Biochemist: The target is an acylphosphatase from the DPANN group: MRRVKVIIYGDVQGKYFRAGIKEKALFLDLNGYVKNNDDGSVTAILEGDDADIEEMIEFCKEGVRGASVDDVEVIEQDFKEEFDDFEIRY

The starting antibody Fv, numbered sequentially along each chain, is: VH: EVQLEESGGGLVTPGGSLRLSCAASGYTLSDYSMSWVRQTPEKRLEWVAFIFHLGGKISYPDTVKGRFTISRDDAKNTLYLQMSSLQSEDTAMYYCTRYKGIYLDYWGRGTTLTVSS VL: QAVVTQESALTTSPGETVTLTCRSSTGAALKRRLVNWVQEKPDHLFTGLIGAADNRLAGVPVRFSGSLIGGKAALTITGAQTEDEAIYFCALVKKSKLVFGGGTKLTVL

A model of the two together, with the target as the first chain:
Amino acid sequence: MRRVKVIIYGDVQGKYFRAGIKEKALFLDLNGYVKNNDDGSVTAILEGDDADIEEMIEFCKEGVRGASVDDVEVIEQDFKEEFDDFEIRY
Amino acid sequence: EVQLEESGGGLVTPGGSLRLSCAASGYTLSDYSMSWVRQTPEKRLEWVAFIFHLGGKISYPDTVKGRFTISRDDAKNTLYLQMSSLQSEDTAMYYCTRYKGIYLDYWGRGTTLTVSS
Amino acid sequence: QAVVTQESALTTSPGETVTLTCRSSTGAALKRRLVNWVQEKPDHLFTGLIGAADNRLAGVPVRFSGSLIGGKAALTITGAQTEDEAIYFCALVKKSKLVFGGGTKLTVL
Repeated sequence: MRRVKVIIYGDVQGKYFRAGIKEKALFLDLNGYVKNNDDGSVTAILEGDDADIEEMIEFCKEGVRGASVDDVEVIEQDFKEEFDDFEIRY
Repeated sequence: EVQLEESGGGLVTPGGSLRLSCAASGYTLSDYSMSWVRQTPEKRLEWVAFIFHLGGKISYPDTVKGRFTISRDDAKNTLYLQMSSLQSEDTAMYYCTRYKGIYLDYWGRGTTLTVSS
Repeated sequence: QAVVTQESALTTSPGETVTLTCRSSTGAALKRRLVNWVQEKPDHLFTGLIGAADNRLAGVPVRFSGSLIGGKAALTITGAQTEDEAIYFCALVKKSKLVFGGGTKLTVL
């Protein structure tokens, strides 16, 4: 079990990108949340298995149609088992 | 009014190939993840392919990996399952099913594949 | 070989309450979010009933309810009807994979 903070830079605050991250996280059995940041980036907090987190990071790097991802920053955090679902936060 | 209709099943000899189709109506196929699921003659349900609607991530169980290929044609609103190297264990009724989120909501009526000498 | 175990068959009568169960073959607790229930009626008519262990899907009669207690999933039909005679599968949606139980044949006499 692992926890990461993922910060996604680019033209990424369209309504489909956060919805796509949530749906992918549910299929990957990841917990956490995703939100738009005031600076135009998107933050996702991910808790779960290492391989599933890596697959989510690759999904974030690829983006969805209608989003243009310039960079993805991954910050390791201590696993806390803080979440029991995955949500879009506002 | 969501409907899923499978077609393309038939009788095939071992080692043969066949493509199944799943025509979707009442919704845009590319907005939802989909799976192919088969029901064996023993009435067991077995998952055989998955496609995620965003980015097209695909998964298969080991039993069919390398032999089956899921794909979709968004212009035709149709999901496909290309099957090759068919074996007697592949004999089943094949269904496409839709995910709303991670919930299975709609299923097609199935198409029968028989693999027999 | 199923990762999840269900009763093979149950019999009930119209008006009775019946509960179908779904548990991990290893005894591990099932995770609520992963659990789906699917109904198969004659002639190959499959319908989703329940998602996330207890969320009734649209159009599903209120007599169907789901629960997860002690790591085991249950499908309860309160006031069973003759048209509820069917095969009921539990399914886990996990890591883009789909795992089914063996199905419970419900007879309503």

Structural biologist: All structures and mutation effects here are inferred from computational predictions, not measured.

Biochemist: Heavy Y99, in CDR-H3, packs against F27 on a target helix. With Y99G, would you predict a stronger or weaker binder?

Structural biologist: Much weaker. The model cannot place this candidate reliably. Glycine removes the whole side chain, so the tyrosine probably provides important support for F27.

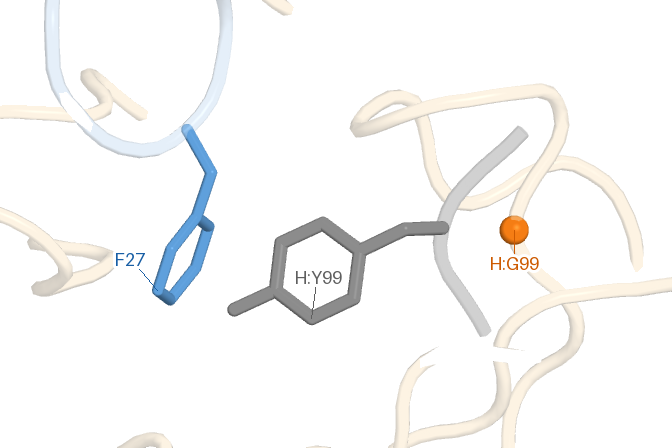
Heavy Y99G beside target F27, with the old side chain gray, the new residue orange and the target blue. Here and below, any dashes link polar atoms that lie close in one sampled model; the text follows the consensus of the predictions, so the two can differ.

Biochemist: Light L34, in CDR-L1, only grazes the target's loop residue D29. Does L34H leave predicted binding intact?

Structural biologist: Yes, and it improves it. Histidine rests against D29 and hydrogen-bonds to it, probably suiting a carboxylate better than nonpolar leucine does. This candidate becomes the incumbent.

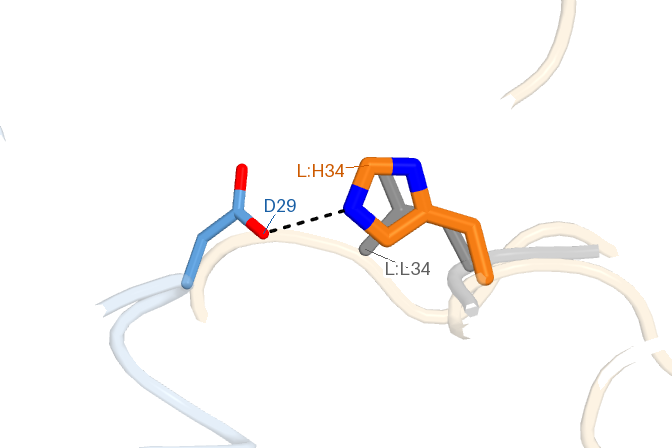
Light L34H with target D29.

Biochemist: Back at the heavy tyrosine against target F27, is Y99S predicted to be better, worse or the same as the incumbent?

Structural biologist: Far worse, again with no dependable binding arrangement. Serine offers a hydroxyl but apparently cannot replace the ring's broad surface.

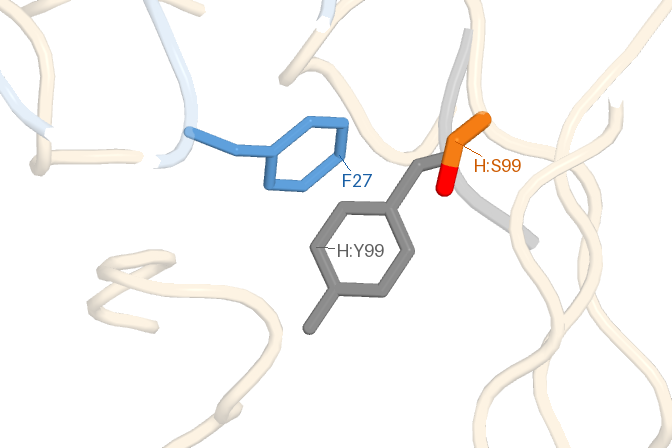
Heavy Y99S with target F27.

Biochemist: Heavy I102, also in CDR-H3, lies against target L26 and F27. Would I102G make a stronger or weaker binder in the model?

Structural biologist: Much weaker. Glycine loses L26 and hardly reaches F27. That likely uncovers a hydrophobic patch, and may also loosen the antibody loop.

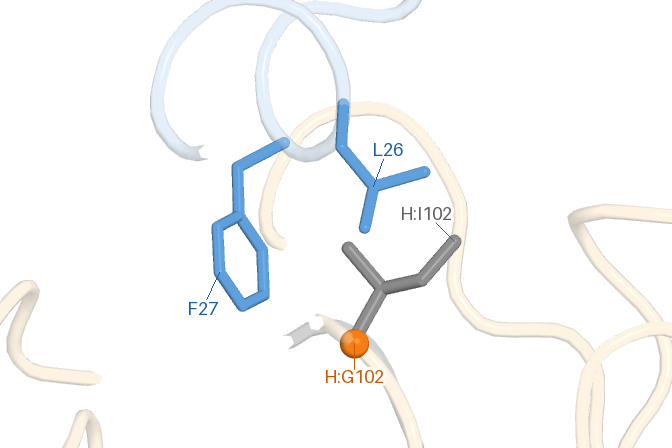
Heavy I102G with target L26 and F27.

Biochemist: Does heavy Y99V, putting valine where the ring meets target F27, leave predicted binding intact?

Structural biologist: No, it impairs it severely, and the complex's geometry is uncertain. Valine is hydrophobic, but presumably too short to fill the tyrosine's space.

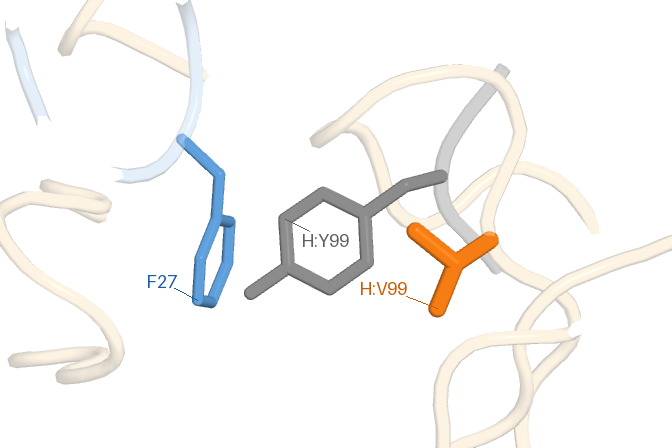
Heavy Y99V with target F27.

Biochemist: Light K94, in CDR-L3, just brushes target F27 and D29. How does K94R compare with the incumbent for predicted binding?

Structural biologist: About the same. Arginine forms a salt bridge with D29, but light K31 and R33 already pair with that aspartate, so another cation may add little. Lysine stays.

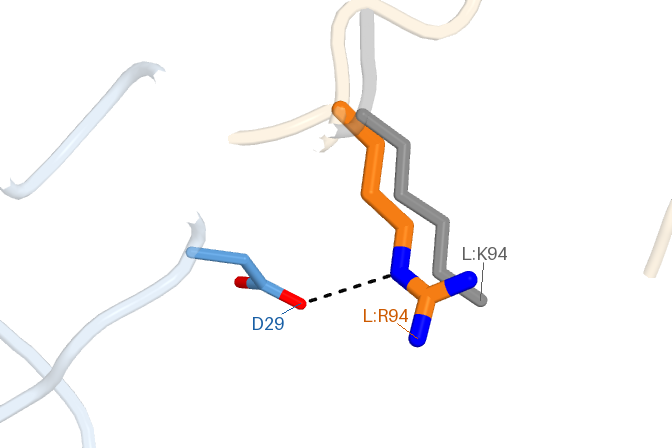
Light K94R with target D29.

Biochemist: Heavy H53, in CDR-H2, packs against and hydrogen-bonds to E23 on the target helix. Would you expect H53M to bind more strongly or more weakly?

Structural biologist: More weakly, by the prediction. Methionine touches G20 and E23 but loses the hydrogen bond, while heavy L54 slips off target G20 and F59. The glutamate probably prefers a polar partner.

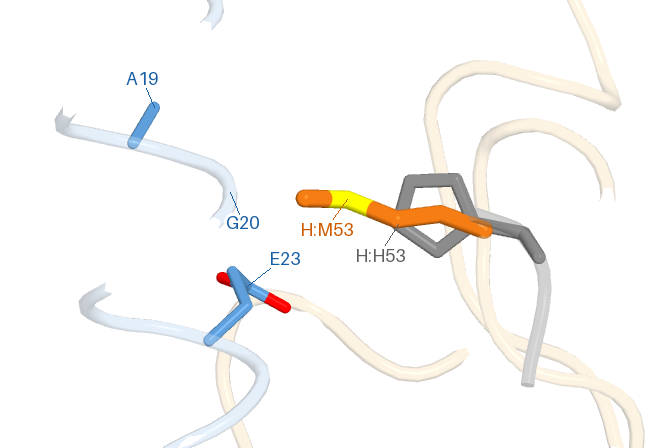
Heavy H53M with target A19, G20 and E23.

Biochemist: Does replacing that same partner of E23 with arginine, heavy H53R, preserve modelled binding?

Structural biologist: Yes, it is essentially untouched. Arginine packs against E23 and forms a salt bridge, suggesting that either a neutral or a charged hydrogen-bond donor serves. The incumbent keeps histidine.

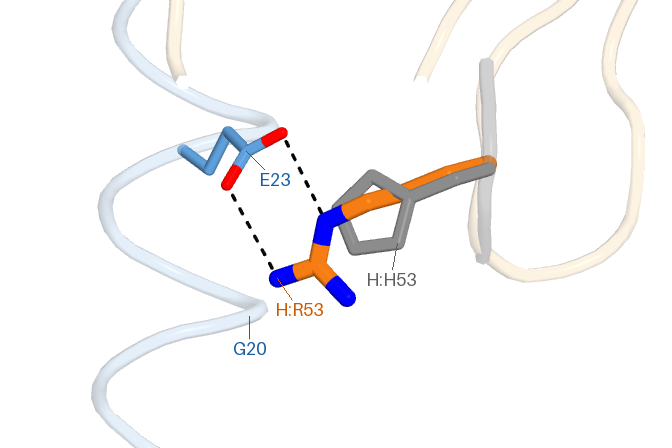
Heavy H53R with target G20 and E23.

Biochemist: Light R33, in CDR-L1, touches target L26, forms salt bridges with D29 and D85, and hydrogen-bonds to N31 and the L30 backbone. Is R33K predicted to be better, worse or the same?

Structural biologist: Worse. Lysine holds D29 and N31 but loses L26, L30 and D85. Charge alone seems insufficient, perhaps because its amine cannot span the partners that arginine's broad guanidinium does.

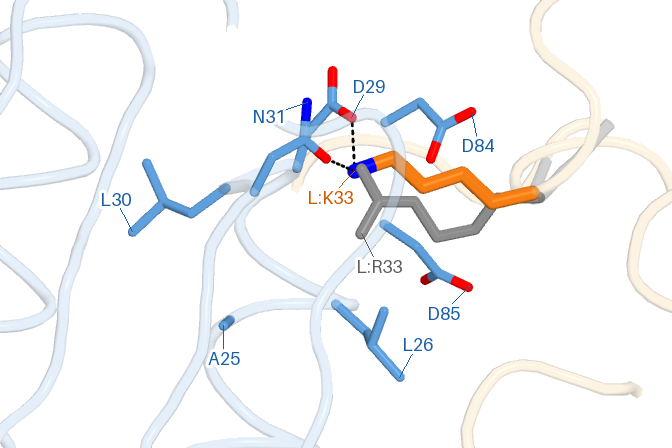
Light R33K with target A25, L26, D29, L30, N31, D84 and D85.

Biochemist: If heavy Y99L set leucine in place of the tyrosine against target F27, would the predicted binder be stronger or weaker?

Structural biologist: Much weaker. Leucine still touches F27, although heavy S33 no longer does. Alongside glycine, serine and valine, this suggests that the site needs tyrosine's size or flat aromatic shape.

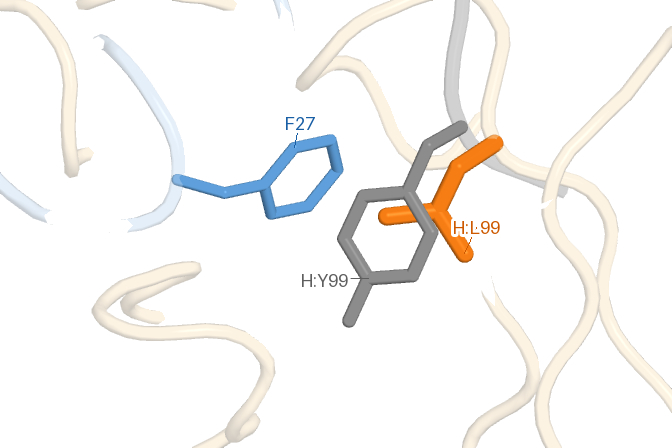
Heavy Y99L with target F27.

Biochemist: Light S96, in CDR-L3, makes a backbone-to-backbone hydrogen bond with target F27. Does predicted binding survive S96W?

Structural biologist: Yes, and it improves. Tryptophan keeps that bond, packs against K24, F27, L28 and E55, and hydrogen-bonds to E55. Light R33 also gains a bond to the D29 backbone. Heavy S33, F52 and K57 lose packing against target F27, F59 and E55 respectively, but the surface buried by the indole probably outweighs that. This is the new incumbent.

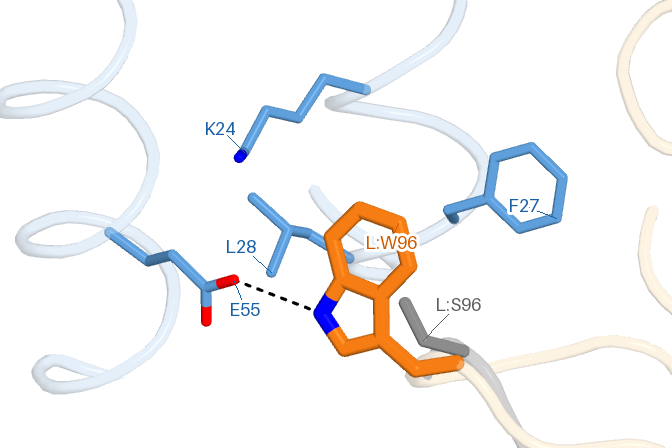
Light S96W with target K24, F27, L28 and E55.

Biochemist: Heavy G55, in CDR-H2, has no consistent contact with the target. Is G55D better, worse or the same in the prediction?

Structural biologist: Better. Aspartate forms a salt bridge with target K24 and packs against F59, although light W96 loses its hydrogen bond to target E55. Pairing with the lysine likely explains the gain, and this candidate takes over as incumbent.

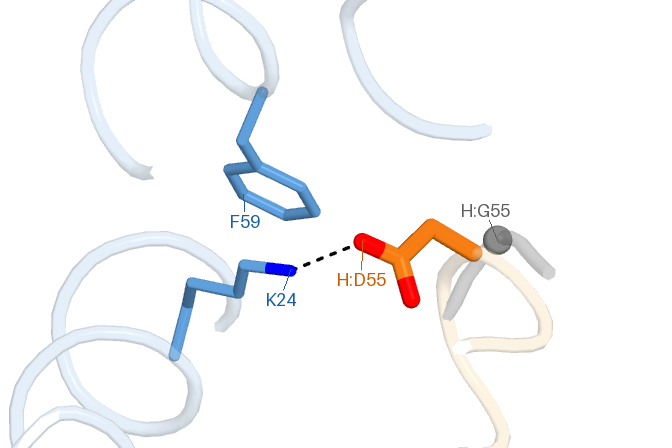
Heavy G55D with target K24 and F59.

Biochemist: Light R33 still engages target L26, D29, L30, N31 and D85. Would R33N strengthen or weaken predicted binding?

Structural biologist: Neither; it is comparable. Asparagine keeps only L26 packing and a hydrogen bond to D85, while light W96 regains its bond to target E55. Both arginine and asparagine reach L26 and D85, which lysine misses, so those contacts may matter more than charge. That is tentative, because the lysine candidate comes from an earlier incumbent. Arginine stays.

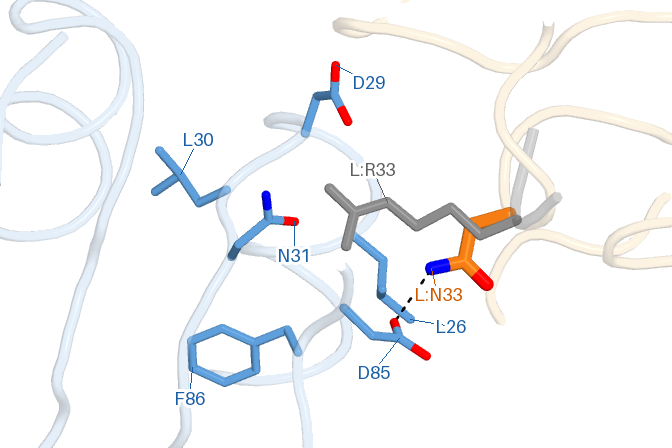
Light R33N with target L26, D29, L30, N31, D85 and F86.

Biochemist: Heavy F52, in CDR-H2, lies across target E23, K24 and F27. Does F52L leave modelled binding intact?

Structural biologist: No, it impairs it. Leucine keeps K24 and F27 but loses E23, and light R33 stops packing against target D29. Heavy L54 picks up target K24 and light K95 picks up L28, apparently without compensating. The flat ring probably covers this helix face better.

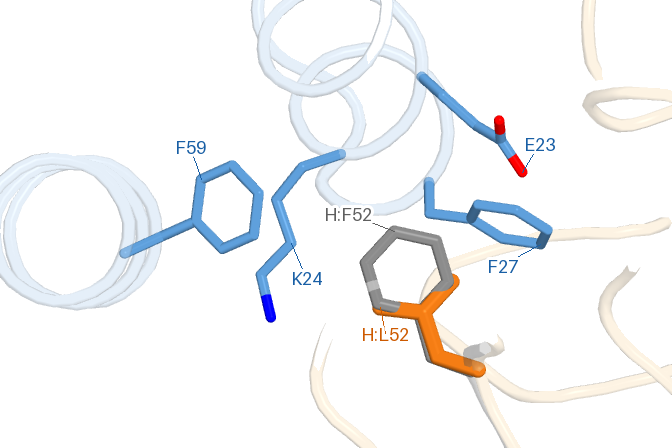
Heavy F52L with target E23, K24, F27 and F59.

Biochemist: Light H34 packs against and hydrogen-bonds to target D29. Is H34N predicted to be better, worse or the same as the incumbent?

Structural biologist: About the same, so histidine remains. Asparagine scarcely contacts D29, but light K31 now packs against it and light W96 hydrogen-bonds to target E55. These shifts may compensate, so the histidine's bond does not look essential here.

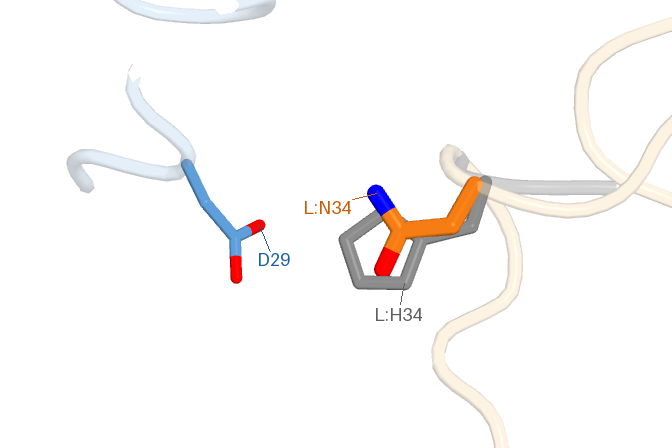
Light H34N with target D29.

Biochemist: Which design comes out best overall?

Structural biologist: The one carrying light L34H, light S96W and heavy G55D. It is predicted to bind far better than the start, with a confidently modelled interface. Its sequence is: VH: EVQLEESGGGLVTPGGSLRLSCAASGYTLSDYSMSWVRQTPEKRLEWVAFIFHLDGKISYPDTVKGRFTISRDDAKNTLYLQMSSLQSEDTAMYYCTRYKGIYLDYWGRGTTLTVSS VL: QAVVTQESALTTSPGETVTLTCRSSTGAALKRRHVNWVQEKPDHLFTGLIGAADNRLAGVPVRFSGSLIGGKAALTITGAQTEDEAIYFCALVKKWKLVFGGGTKLTVL

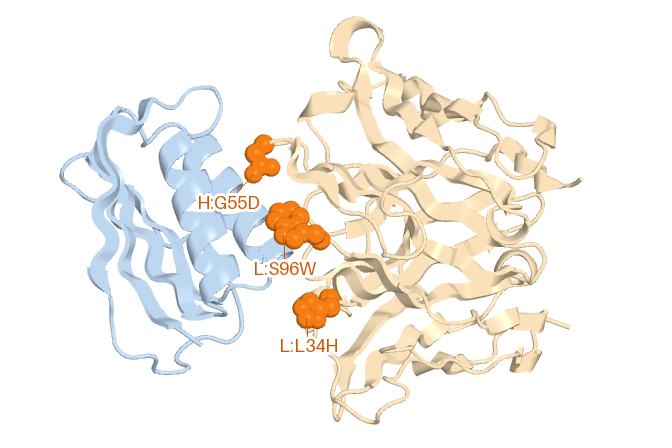
The whole final complex, with the target pale blue, the binder pale orange and the side chains that differ from the start as orange spheres.

Biochemist: What does this target want from a binder?

Structural biologist: The predictions favor a close hydrophobic enclosure for target F27, formed by heavy F50, F52, Y99 and I102 with light V93 and W96. They favor aromatic rings at heavy 52 and 99, hydrophobic bulk at heavy 102, and tryptophan at light 96 reaching target K24 and L28. The backbones of light 95 and 96 also hydrogen-bond to F27.

Around that core, they favor polar partners: histidine or arginine at heavy 53 for target E23, aspartate at heavy 55 for K24, histidine or asparagine at light 34 near D29, and arginine or asparagine at light 33 for L26 and D85. Light K95 and heavy K57 pair with further target acids, though neither is varied here.

The predictions argue against shrinking the side chains around F27, above all heavy Y99 and I102, and against methionine at heavy 53 or lysine at light 33. Another salt bridge to the already well-served D29 brings no evident gain.